Binder variants against the oxygen regulatory protein NreC

Target, NreC: MAETIRIAIIEDNKNYAVSLEKMLLISEGLSCSVIYRSAEECMDNMYGDELIRTDIILLDLQLPGKSGLMLAPILRQNYPDTGILVLTQNDDYLATLEAIRLGAAGYILKRSSIADIRNAIREVYEGGCVIDPQLSRLVLNALDSTDFPKKNPLTKRERQVLELLAMGYIKKEVADKLNLSYRTITQYSEIIYKKLQVPNTTAAVAAAIRKGLI

Starting minibinder, 63 residues: SEEEEIAREQKEVQELRKQIIAKKPSYKDKADFLIDLLDASPSPQSYKILIKILKVLLEQVSQ

This is the structural model for those sequences.
Amino acid sequence: MAETIRIAIIEDNKNYAVSLEKMLLISEGLSCSVIYRSAEECMDNMYGDELIRTDIILLDLQLPGKSGLMLAPILRQNYPDTGILVLTQNDDYLATLEAIRLGAAGYILKRSSIADIRNAIREVYEGGCVIDPQLSRLVLNALDSTDFPKKNPLTKRERQVLELLAMGYIKKEVADKLNLSYRTITQYSEIIYKKLQVPNTTAAVAAAIRKGLI
Amino acid sequence: SEEEEIAREQKEVQELRKQIIAKKPSYKDKADFLIDLLDASPSPQSYKILIKILKVLLEQVSQ
């Protein structure tokens, strides 16, 4: 009840990060445990006391170097009880869709009012979820774009094969894991290459990840 | 339990899907894309977010 919600900020823009820290300072029951300016900085300190004691992470998806999208699943794996509240620009619709697939608890625009950010923090802390309705409409409108992939061309079995190859297993190991012959895995690989219009496994994995197919 | 919560949310997702398609059948693919996006890694948080997005979509087709 009178507990302090401890918040980490992962944001490269100094002025915005200072604004968020000030908001936390003046807000009853909120405190800033740590600020990281990049995904790499957060990863270098992943097991530090500041992150261990953090209840909510404010995560900017647009970070220098490695993106916030790469960081989000690592944070969920290492801190499954910590809520992730994504802060995003209104032109980052595809990143927002991918972040939703990764299971963050909240999604708000960086231009949201201080009051809205505070309310989102408290809702996520209490086990709820929040998405700005304006952001929801922007995401839905982006799905009408001619450039947006609308269907996954891979069947369930093709996806299973490609996911195992993406994990670094060779075709013989994939065959063993799926109880299929090596010849069958080679046939699936050729189908995958044709569907993705790529020449080999490395290109297939890269293309599938870029298109959100795996 | 988390499994029970996910099951309730899945039922709500399917009801929203039915309502969207009933009002505008051409939106079936958009609704199904959003649902398929989250079925790969289901969690109560992701289903709650999906429900909120589907409600906005339903609002759009009801205008």

The site on NreC is mostly nonpolar, with some charged side chains. One target helix supplies Leu97, Ile100 and Arg101, and another supplies Ser136, Leu140, Leu143 and Asp144. Tyr107 lies on a strand, while Ala105, Cys129, Val130, Ile131 and Phe148 lie in loops. The binder meets this surface with its second helix (Lys30, Phe33, Leu34, Leu37, Leu38) and its third (Gln45, Lys48, Ile49, Lys52, Ile53, Val56, Leu57).

All structures and binding outcomes here are computed, not measured in the lab. Each mutant is made from the running best, initially the starting design, and compared with it.

Isoleucine in place of Leu37, on the binder's second helix, is predicted to leave binding about as tight as before. Both isomers rest against target Leu97 and Arg101, and the mutant adds a backbone hydrogen bond to Arg101. Moving the branch point seems to matter little, and Leu37 stays.

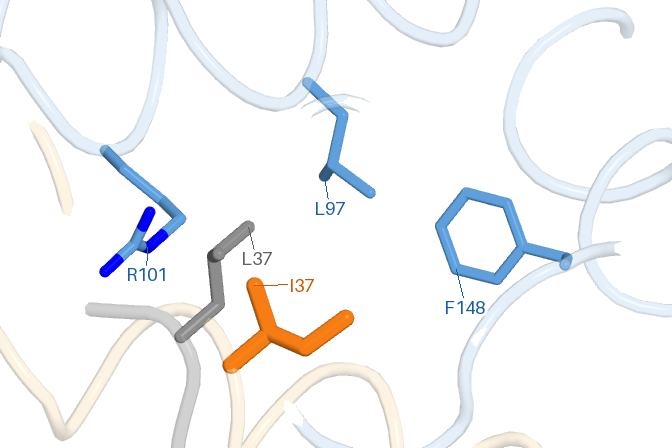
Isoleucine in place of Leu37 near target Leu97, Arg101 and Phe148, with the old side chain gray, the new one orange and target residues blue. Each close-up shows one of several predicted models, with close polar atoms joined by dashes; a bond that most other predictions lack is treated as absent in the text.

The mutant with methionine in place of Lys30 and lysine in place of Ile49 gets a computed verdict of strongly detrimental. In the running best, Lys30 forms a salt bridge with target Asp144, hydrogen-bonds to the Leu140 backbone and lies against Leu143. Binder Ile49 sits among target Ile100, Tyr107, Cys129, Val130 and Ile131. The mutant cannot be placed reliably. Losing the salt bridge or putting a charge into a nonpolar pocket could each be costly.

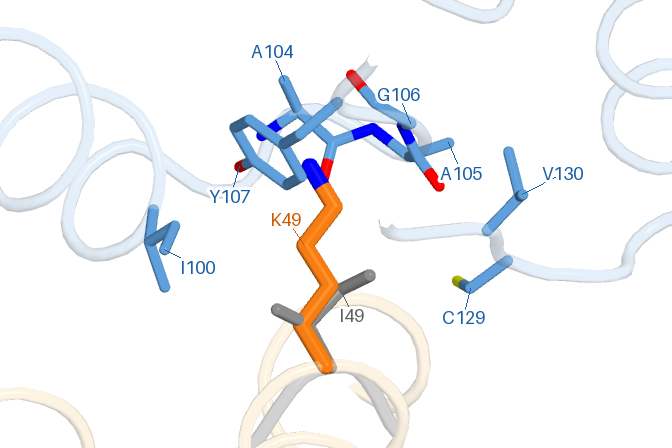
Lysine in place of Ile49, laid onto the earlier pose, among target Ile100, Tyr107, Cys129 and Val130.

With tyrosine in place of Phe33 and histidine in place of Lys48, we'd expect binding on par with the running best's. The ring at position 33 still meets target Leu143 and Phe148, and histidine takes over lysine's contact with target Cys129. With the same partners and no gain, neither change is kept.

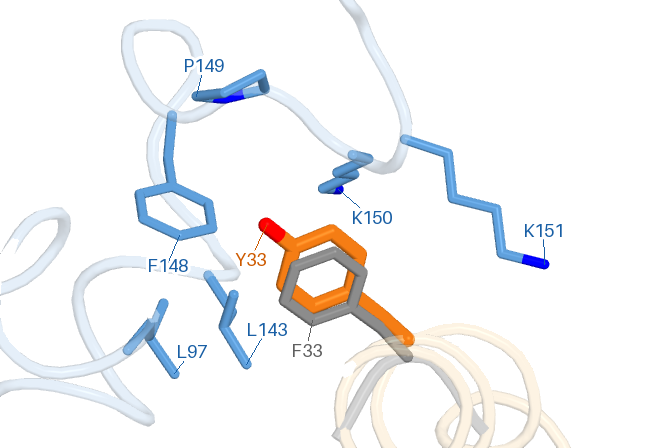
Tyrosine in place of Phe33, near target Leu97, Leu143 and Phe148.

Putting tryptophan in place of Lys30 and tyrosine in place of Leu57 weakens predicted binding. Tryptophan cannot pair with the charge on target Asp144, and tyrosine brings a larger, stiffer group to where Leu57 rests on target Leu140. Either could be responsible, as no dependable bound structure emerges. The mutant is dropped.

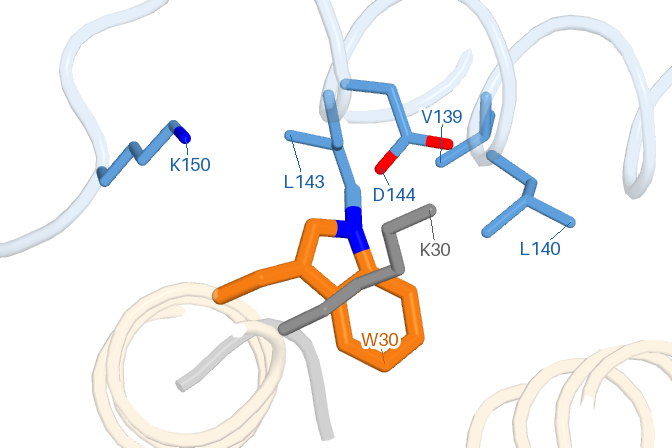
Tryptophan in place of Lys30, near target Leu140, Leu143 and Asp144.

For arginine in place of Lys30 with leucine in place of Ile49, the prediction is reduced affinity. Both changes are conservative, one keeping the positive charge and the other the nonpolar bulk. This suggests that shape matters in at least one location, beside target Asp144 or in the pocket around target Ile100. The mutant's placement is too uncertain to say which.

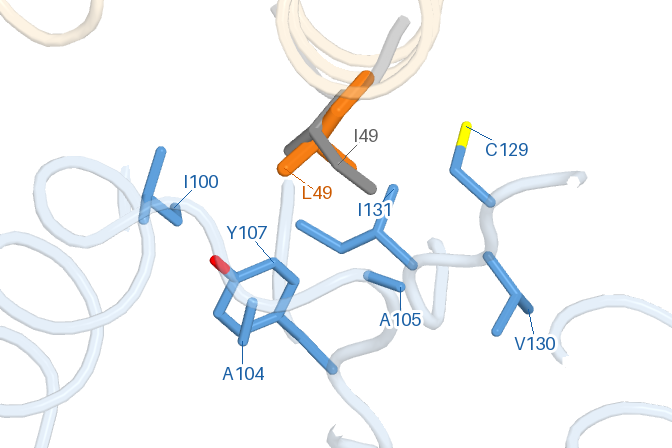
Leucine in place of Ile49, among target Ile100, Tyr107, Val130 and Ile131.

Histidine in place of Lys52 and glutamate in place of Leu57, both on the third helix, are expected to leave the binder holding less tightly. The original residues touch target Ile131 and Leu140, respectively, and the new contacts cannot be assigned. A carboxylate is a poor partner for Leu140, although histidine could also fit badly beside Ile131.

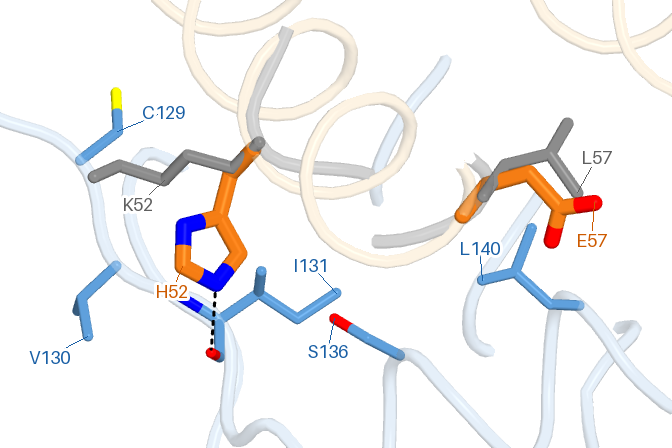
Histidine in place of Lys52 and glutamate in place of Leu57, near target Ile131, Ser136 and Leu140.

Valine in place of Phe33 with tryptophan in place of Lys52 is computed to be detrimental. Valine probably lacks the ring's reach to target Leu143 and Phe148, while tryptophan may crowd the target loop at Ile131. Both readings are inferences from the starting structure, because the mutant has no trustworthy pose.

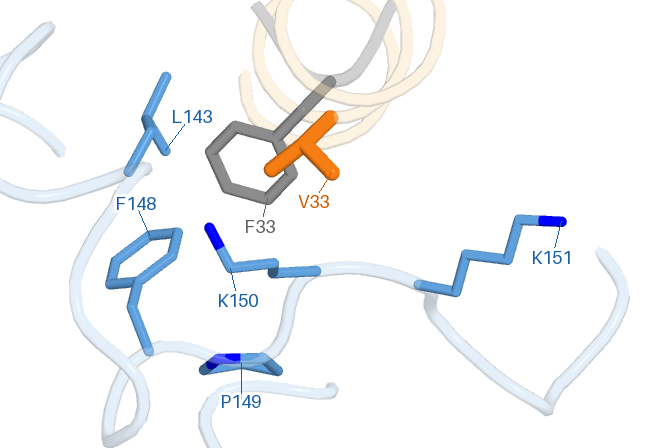
Valine in place of Phe33, near target Leu143, Phe148 and Pro149.

For glutamate in place of Leu37 and isoleucine in place of Lys48, we'd expect binding to match the running best's. Glu37 gives up leucine's packing against target Leu97 and Arg101 but forms a salt bridge and a backbone hydrogen bond with Arg101, plausibly an even trade. Ile48 still touches target Cys129, so the lysine's charge looks dispensable. Neither change is carried forward.

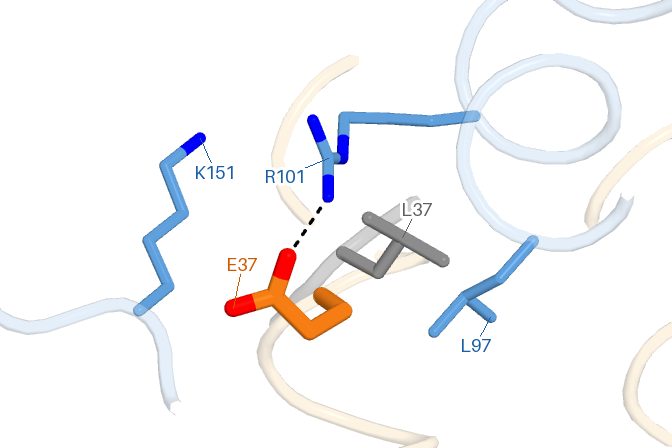
Glutamate in place of Leu37, near target Leu97 and Arg101.

Aspartate in place of Ser46 and tryptophan in place of Gln60 greatly weaken modelled binding. Both original residues, on the third helix, only graze the target: Ser46 at Ile100 and Gly103, and Gln60 at Arg137, Leu140 and Asn141. Such light contacts do not explain the loss, and the mutant's binding mode is unresolved. There may be no room for a charge at the first position or for a large ring at the second.

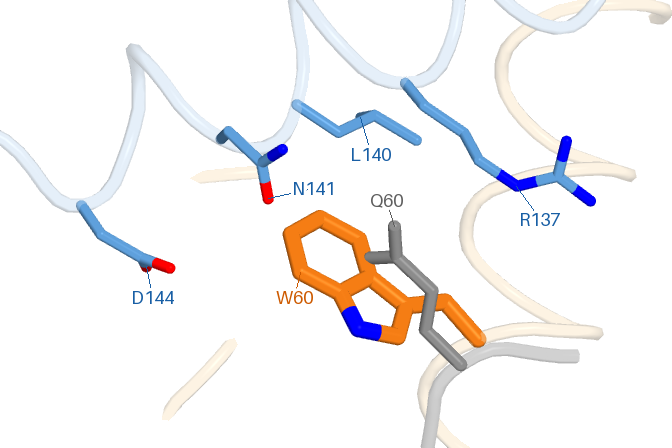
Tryptophan in place of Gln60, near target Arg137, Leu140 and Asn141.

For tyrosine in place of Leu37 with aspartate in place of Ser41, the prediction is affinity-neutral. Tyrosine keeps the contacts with target Leu97 and Arg101 and adds a hydrogen bond to Glu98. Asp41, in a binder loop, only brushes target Arg101, as serine does. The new bond may do little more than replace one to water. The running best is unchanged.

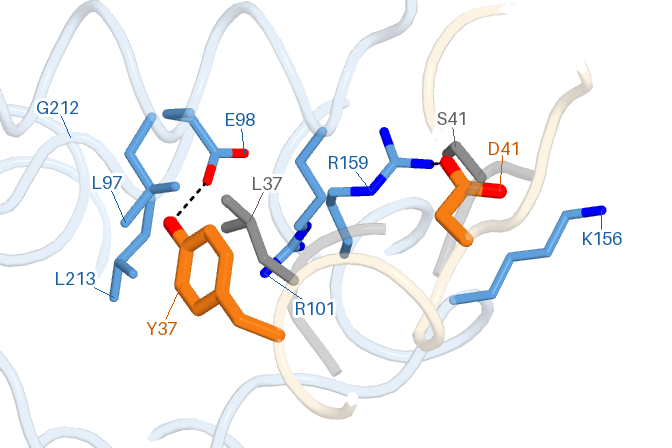
Tyrosine in place of Leu37 and aspartate in place of Ser41, near target Leu97, Glu98 and Arg101.

Tryptophan in place of Leu37 and histidine in place of Ile53: a neutral pair, as modelled. Trp37 lies against target Leu97, Glu98 and Arg101 and hydrogen-bonds to the Leu97 backbone. Whereas Ile53 touches target Ile131 and Leu140, His53 keeps Ile131, leaves Leu140 and hydrogen-bonds to Tyr107 and Ser136.

The binder also shifts. Its Ser41 now engages target Arg101 and the Ile100 backbone, and its Pro42 reaches target Arg76. Meanwhile binder Leu34 loses target Leu143, and binder Ile49 loses target Tyr107 and Val130. Gains and losses appear to cancel, and the pair is not kept.

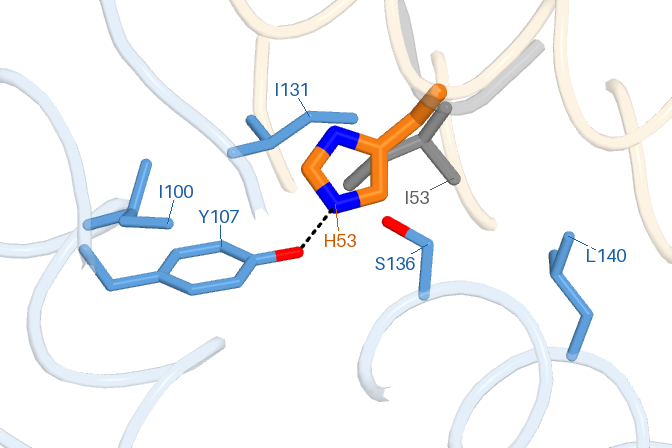
Histidine in place of Ile53, among target Tyr107, Ile131, Ser136 and Leu140.

Isoleucine in place of Leu34 and methionine in place of Ser46 are predicted to leave binding about equally tight. Ile34 keeps target Leu143 and adds Leu140, while Met46 leans on target Arg101 and Gly103. The pose moves, bringing binder Lys30 against target Leu140 and binder Phe33 against target Leu97, but parting binder Gln45 from target Cys129. Position 46 can evidently take a longer, uncharged side chain in this setting, but the starting design remains the running best.

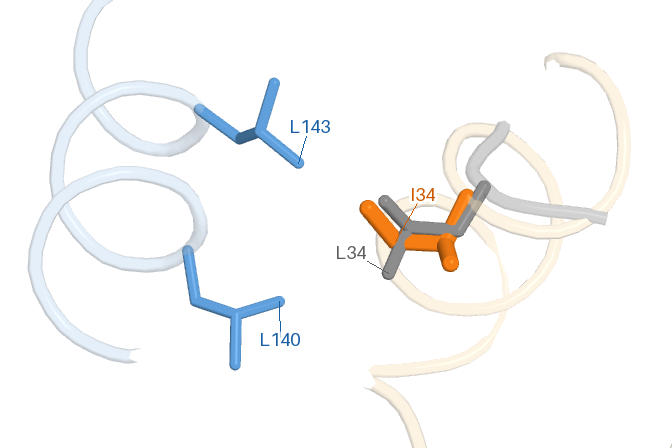
Isoleucine in place of Leu34, near target Leu140 and Leu143, with the old binder laid onto the new pose.

The mutant with asparagine in place of Gln45 and glutamine in place of Lys52 gets a computed verdict of beneficial. Asn45, shorter by a methylene, keeps target Ala105 and Cys129, and now touches Gly103 and hydrogen-bonds to its backbone. Gln52 stays against target Ile131 and adds hydrogen bonds to the backbone of Cys129 and Ile131. Side-chain amides can both donate and accept hydrogen bonds, which likely suits the open backbone of these loops. Their separate contributions are unknown, and both enter the running best.

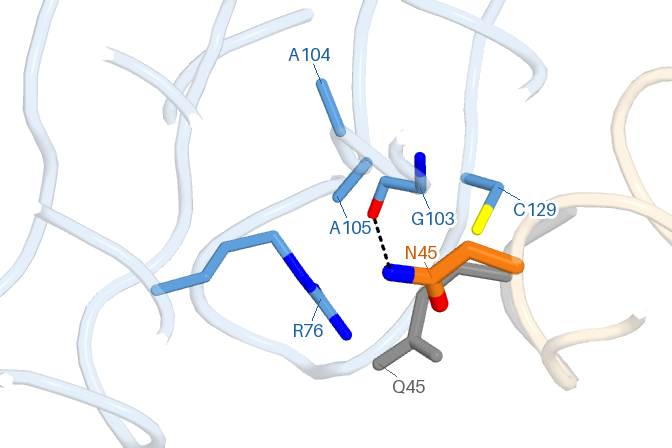
Asparagine in place of Gln45, near target Gly103, Ala105 and Cys129.

With valine in place of Leu38 and alanine in place of Ser46, we'd expect binding stronger than the running best's. Before the change, Leu38 rests on target Ile100 and Arg101, and Ser46 hydrogen-bonds to the Ile100 backbone. The smaller replacements merely skim Ile100, while binder Lys30 gains packing against target Leu140. The local contacts do not explain the improvement, though less bulk may let the helices settle more comfortably. Both changes are carried forward.

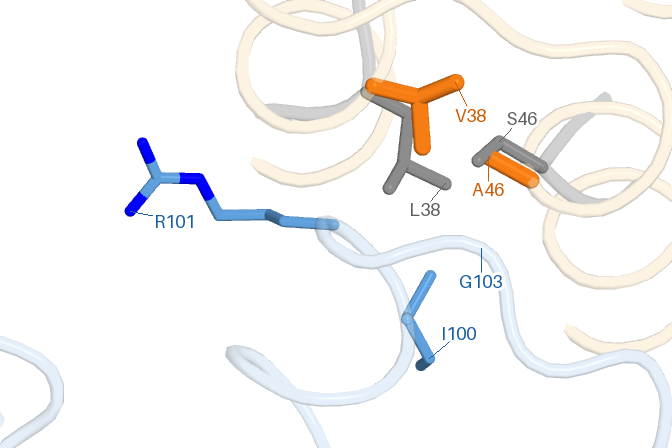
Valine in place of Leu38 and alanine in place of Ser46, near target Ile100, Arg101 and Gly103.

Serine in place of Gln60 leaves predicted binding essentially as it is. Near the end of the third helix, glutamine makes only glancing contact with target Arg137 and Leu140, and serine makes none that persists. That contact seems to contribute little, and Gln60 stays.

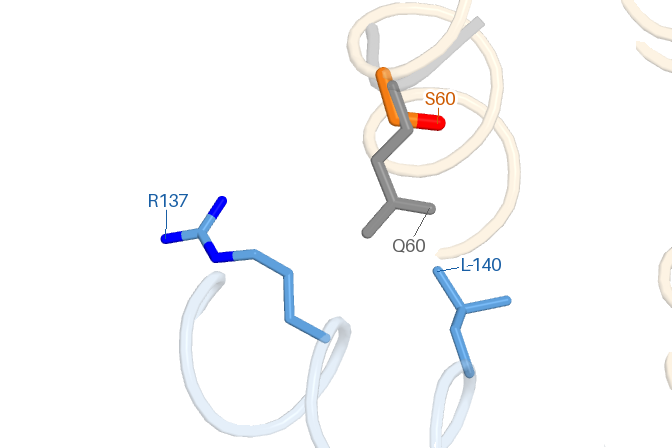
Serine in place of Gln60, near target Arg137 and Leu140.

For alanine in place of Tyr27, the prediction is enhanced affinity. Neither side chain at this second-helix position touches the target consistently, so contacts do not account for the result. Alanine favors helices, and an indirect effect on the helix carrying binder Lys30 is possible. Ala27 joins the running best.

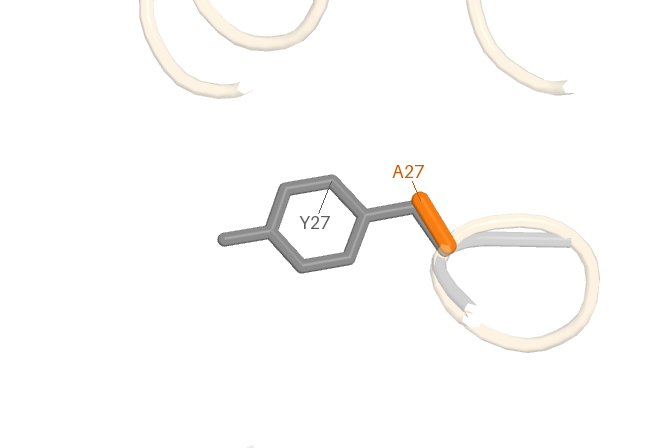
Alanine in place of Tyr27, with the old binder laid onto the new pose and no target residue close enough to draw.

Tyrosine in place of Phe33 and arginine in place of Ala40: expected to be neutral for binding. Tyrosine again preserves the ring's contacts with target Leu143 and Phe148. Ala40, on the second helix, is just within reach of target Arg159 and Glu163, but arginine finds no lasting partner there. Neither change is kept.

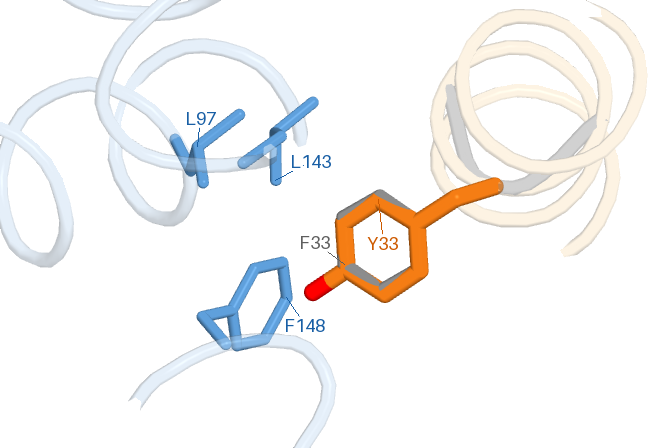
Tyrosine in place of Phe33, near target Leu97, Leu143 and Phe148, with the old binder laid onto the new pose.

Methionine in place of Ile49: predicted to be a worse binder. Methionine keeps target Ile100 but exchanges Tyr107, Cys129, Val130 and Ile131 for Ala104, Ala105 and Gly106. Binder Gln52 also loses its hydrogen bond to the target Ile131 backbone. A new hydrogen bond from binder Lys48 to the target Gly127 backbone and a contact between binder Ile53 and target Ile100 apparently do not compensate. The branched isoleucine seems to fill this pocket better than a long, flexible chain, and it stays.

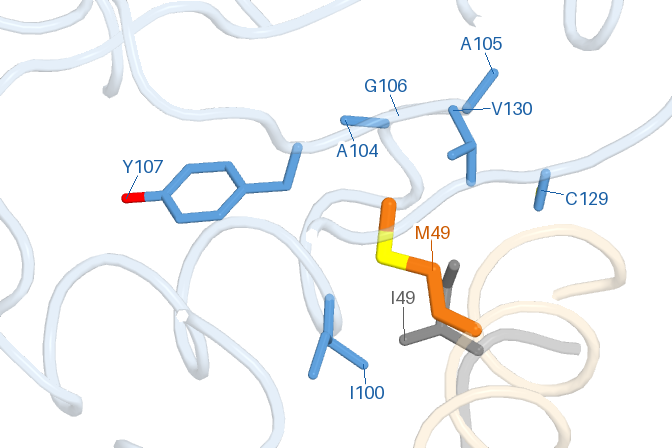
Methionine in place of Ile49, among target Ile100, Ala104, Ala105, Gly106 and Tyr107.

The best design overall carries Ala27, Val38, Asn45, Ala46 and Gln52. It is predicted to bind far better than the starting design, and its interface is modelled with confidence.

Final minibinder: SEEEEIAREQKEVQELRKQIIAKKPSAKDKADFLIDLVDASPSPNAYKILIQILKVLLEQVSQ

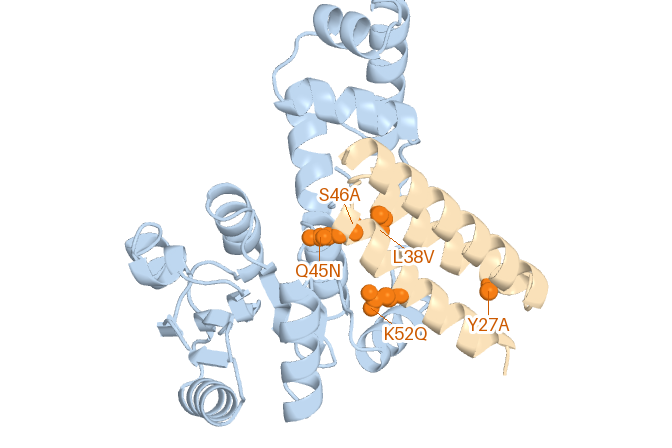
The whole final complex, with the target pale blue, the binder pale orange and the side chains that differ from the start shown as orange spheres.

The predictions favor a binder with a closely fitted nonpolar core. On its third helix, Ile49 fills the pocket formed by target Ile100, Tyr107 and Cys129 through Ile131, while binder Ile53, Val56 and Leu57 cover target Leu140. On its second helix, an aromatic ring at position 33 and an aliphatic side chain at 34 meet target Leu143. Binder Lys30 pairs with target Asp144. Every mutant replacing that lysine fares worse, although each also carries another change.

Around this core, the predictions favor amides that reach the target's loop backbone, Asn45 together with Gln52. They also favor the small pair Val38 and Ala46 near target Ile100, and alanine at binder position 27, off the contact surface. Binder positions 37 and 48 accept varied side chains without evident gain.

The clearest thing to avoid is replacing Ile49: methionine alone lowers predicted binding, and leucine and lysine each appear in poorer mutants. Evidence from paired changes also argues, less firmly, against valine at binder position 33, aspartate at 46, histidine or tryptophan at 52, glutamate or tyrosine at 57, and tryptophan at 60.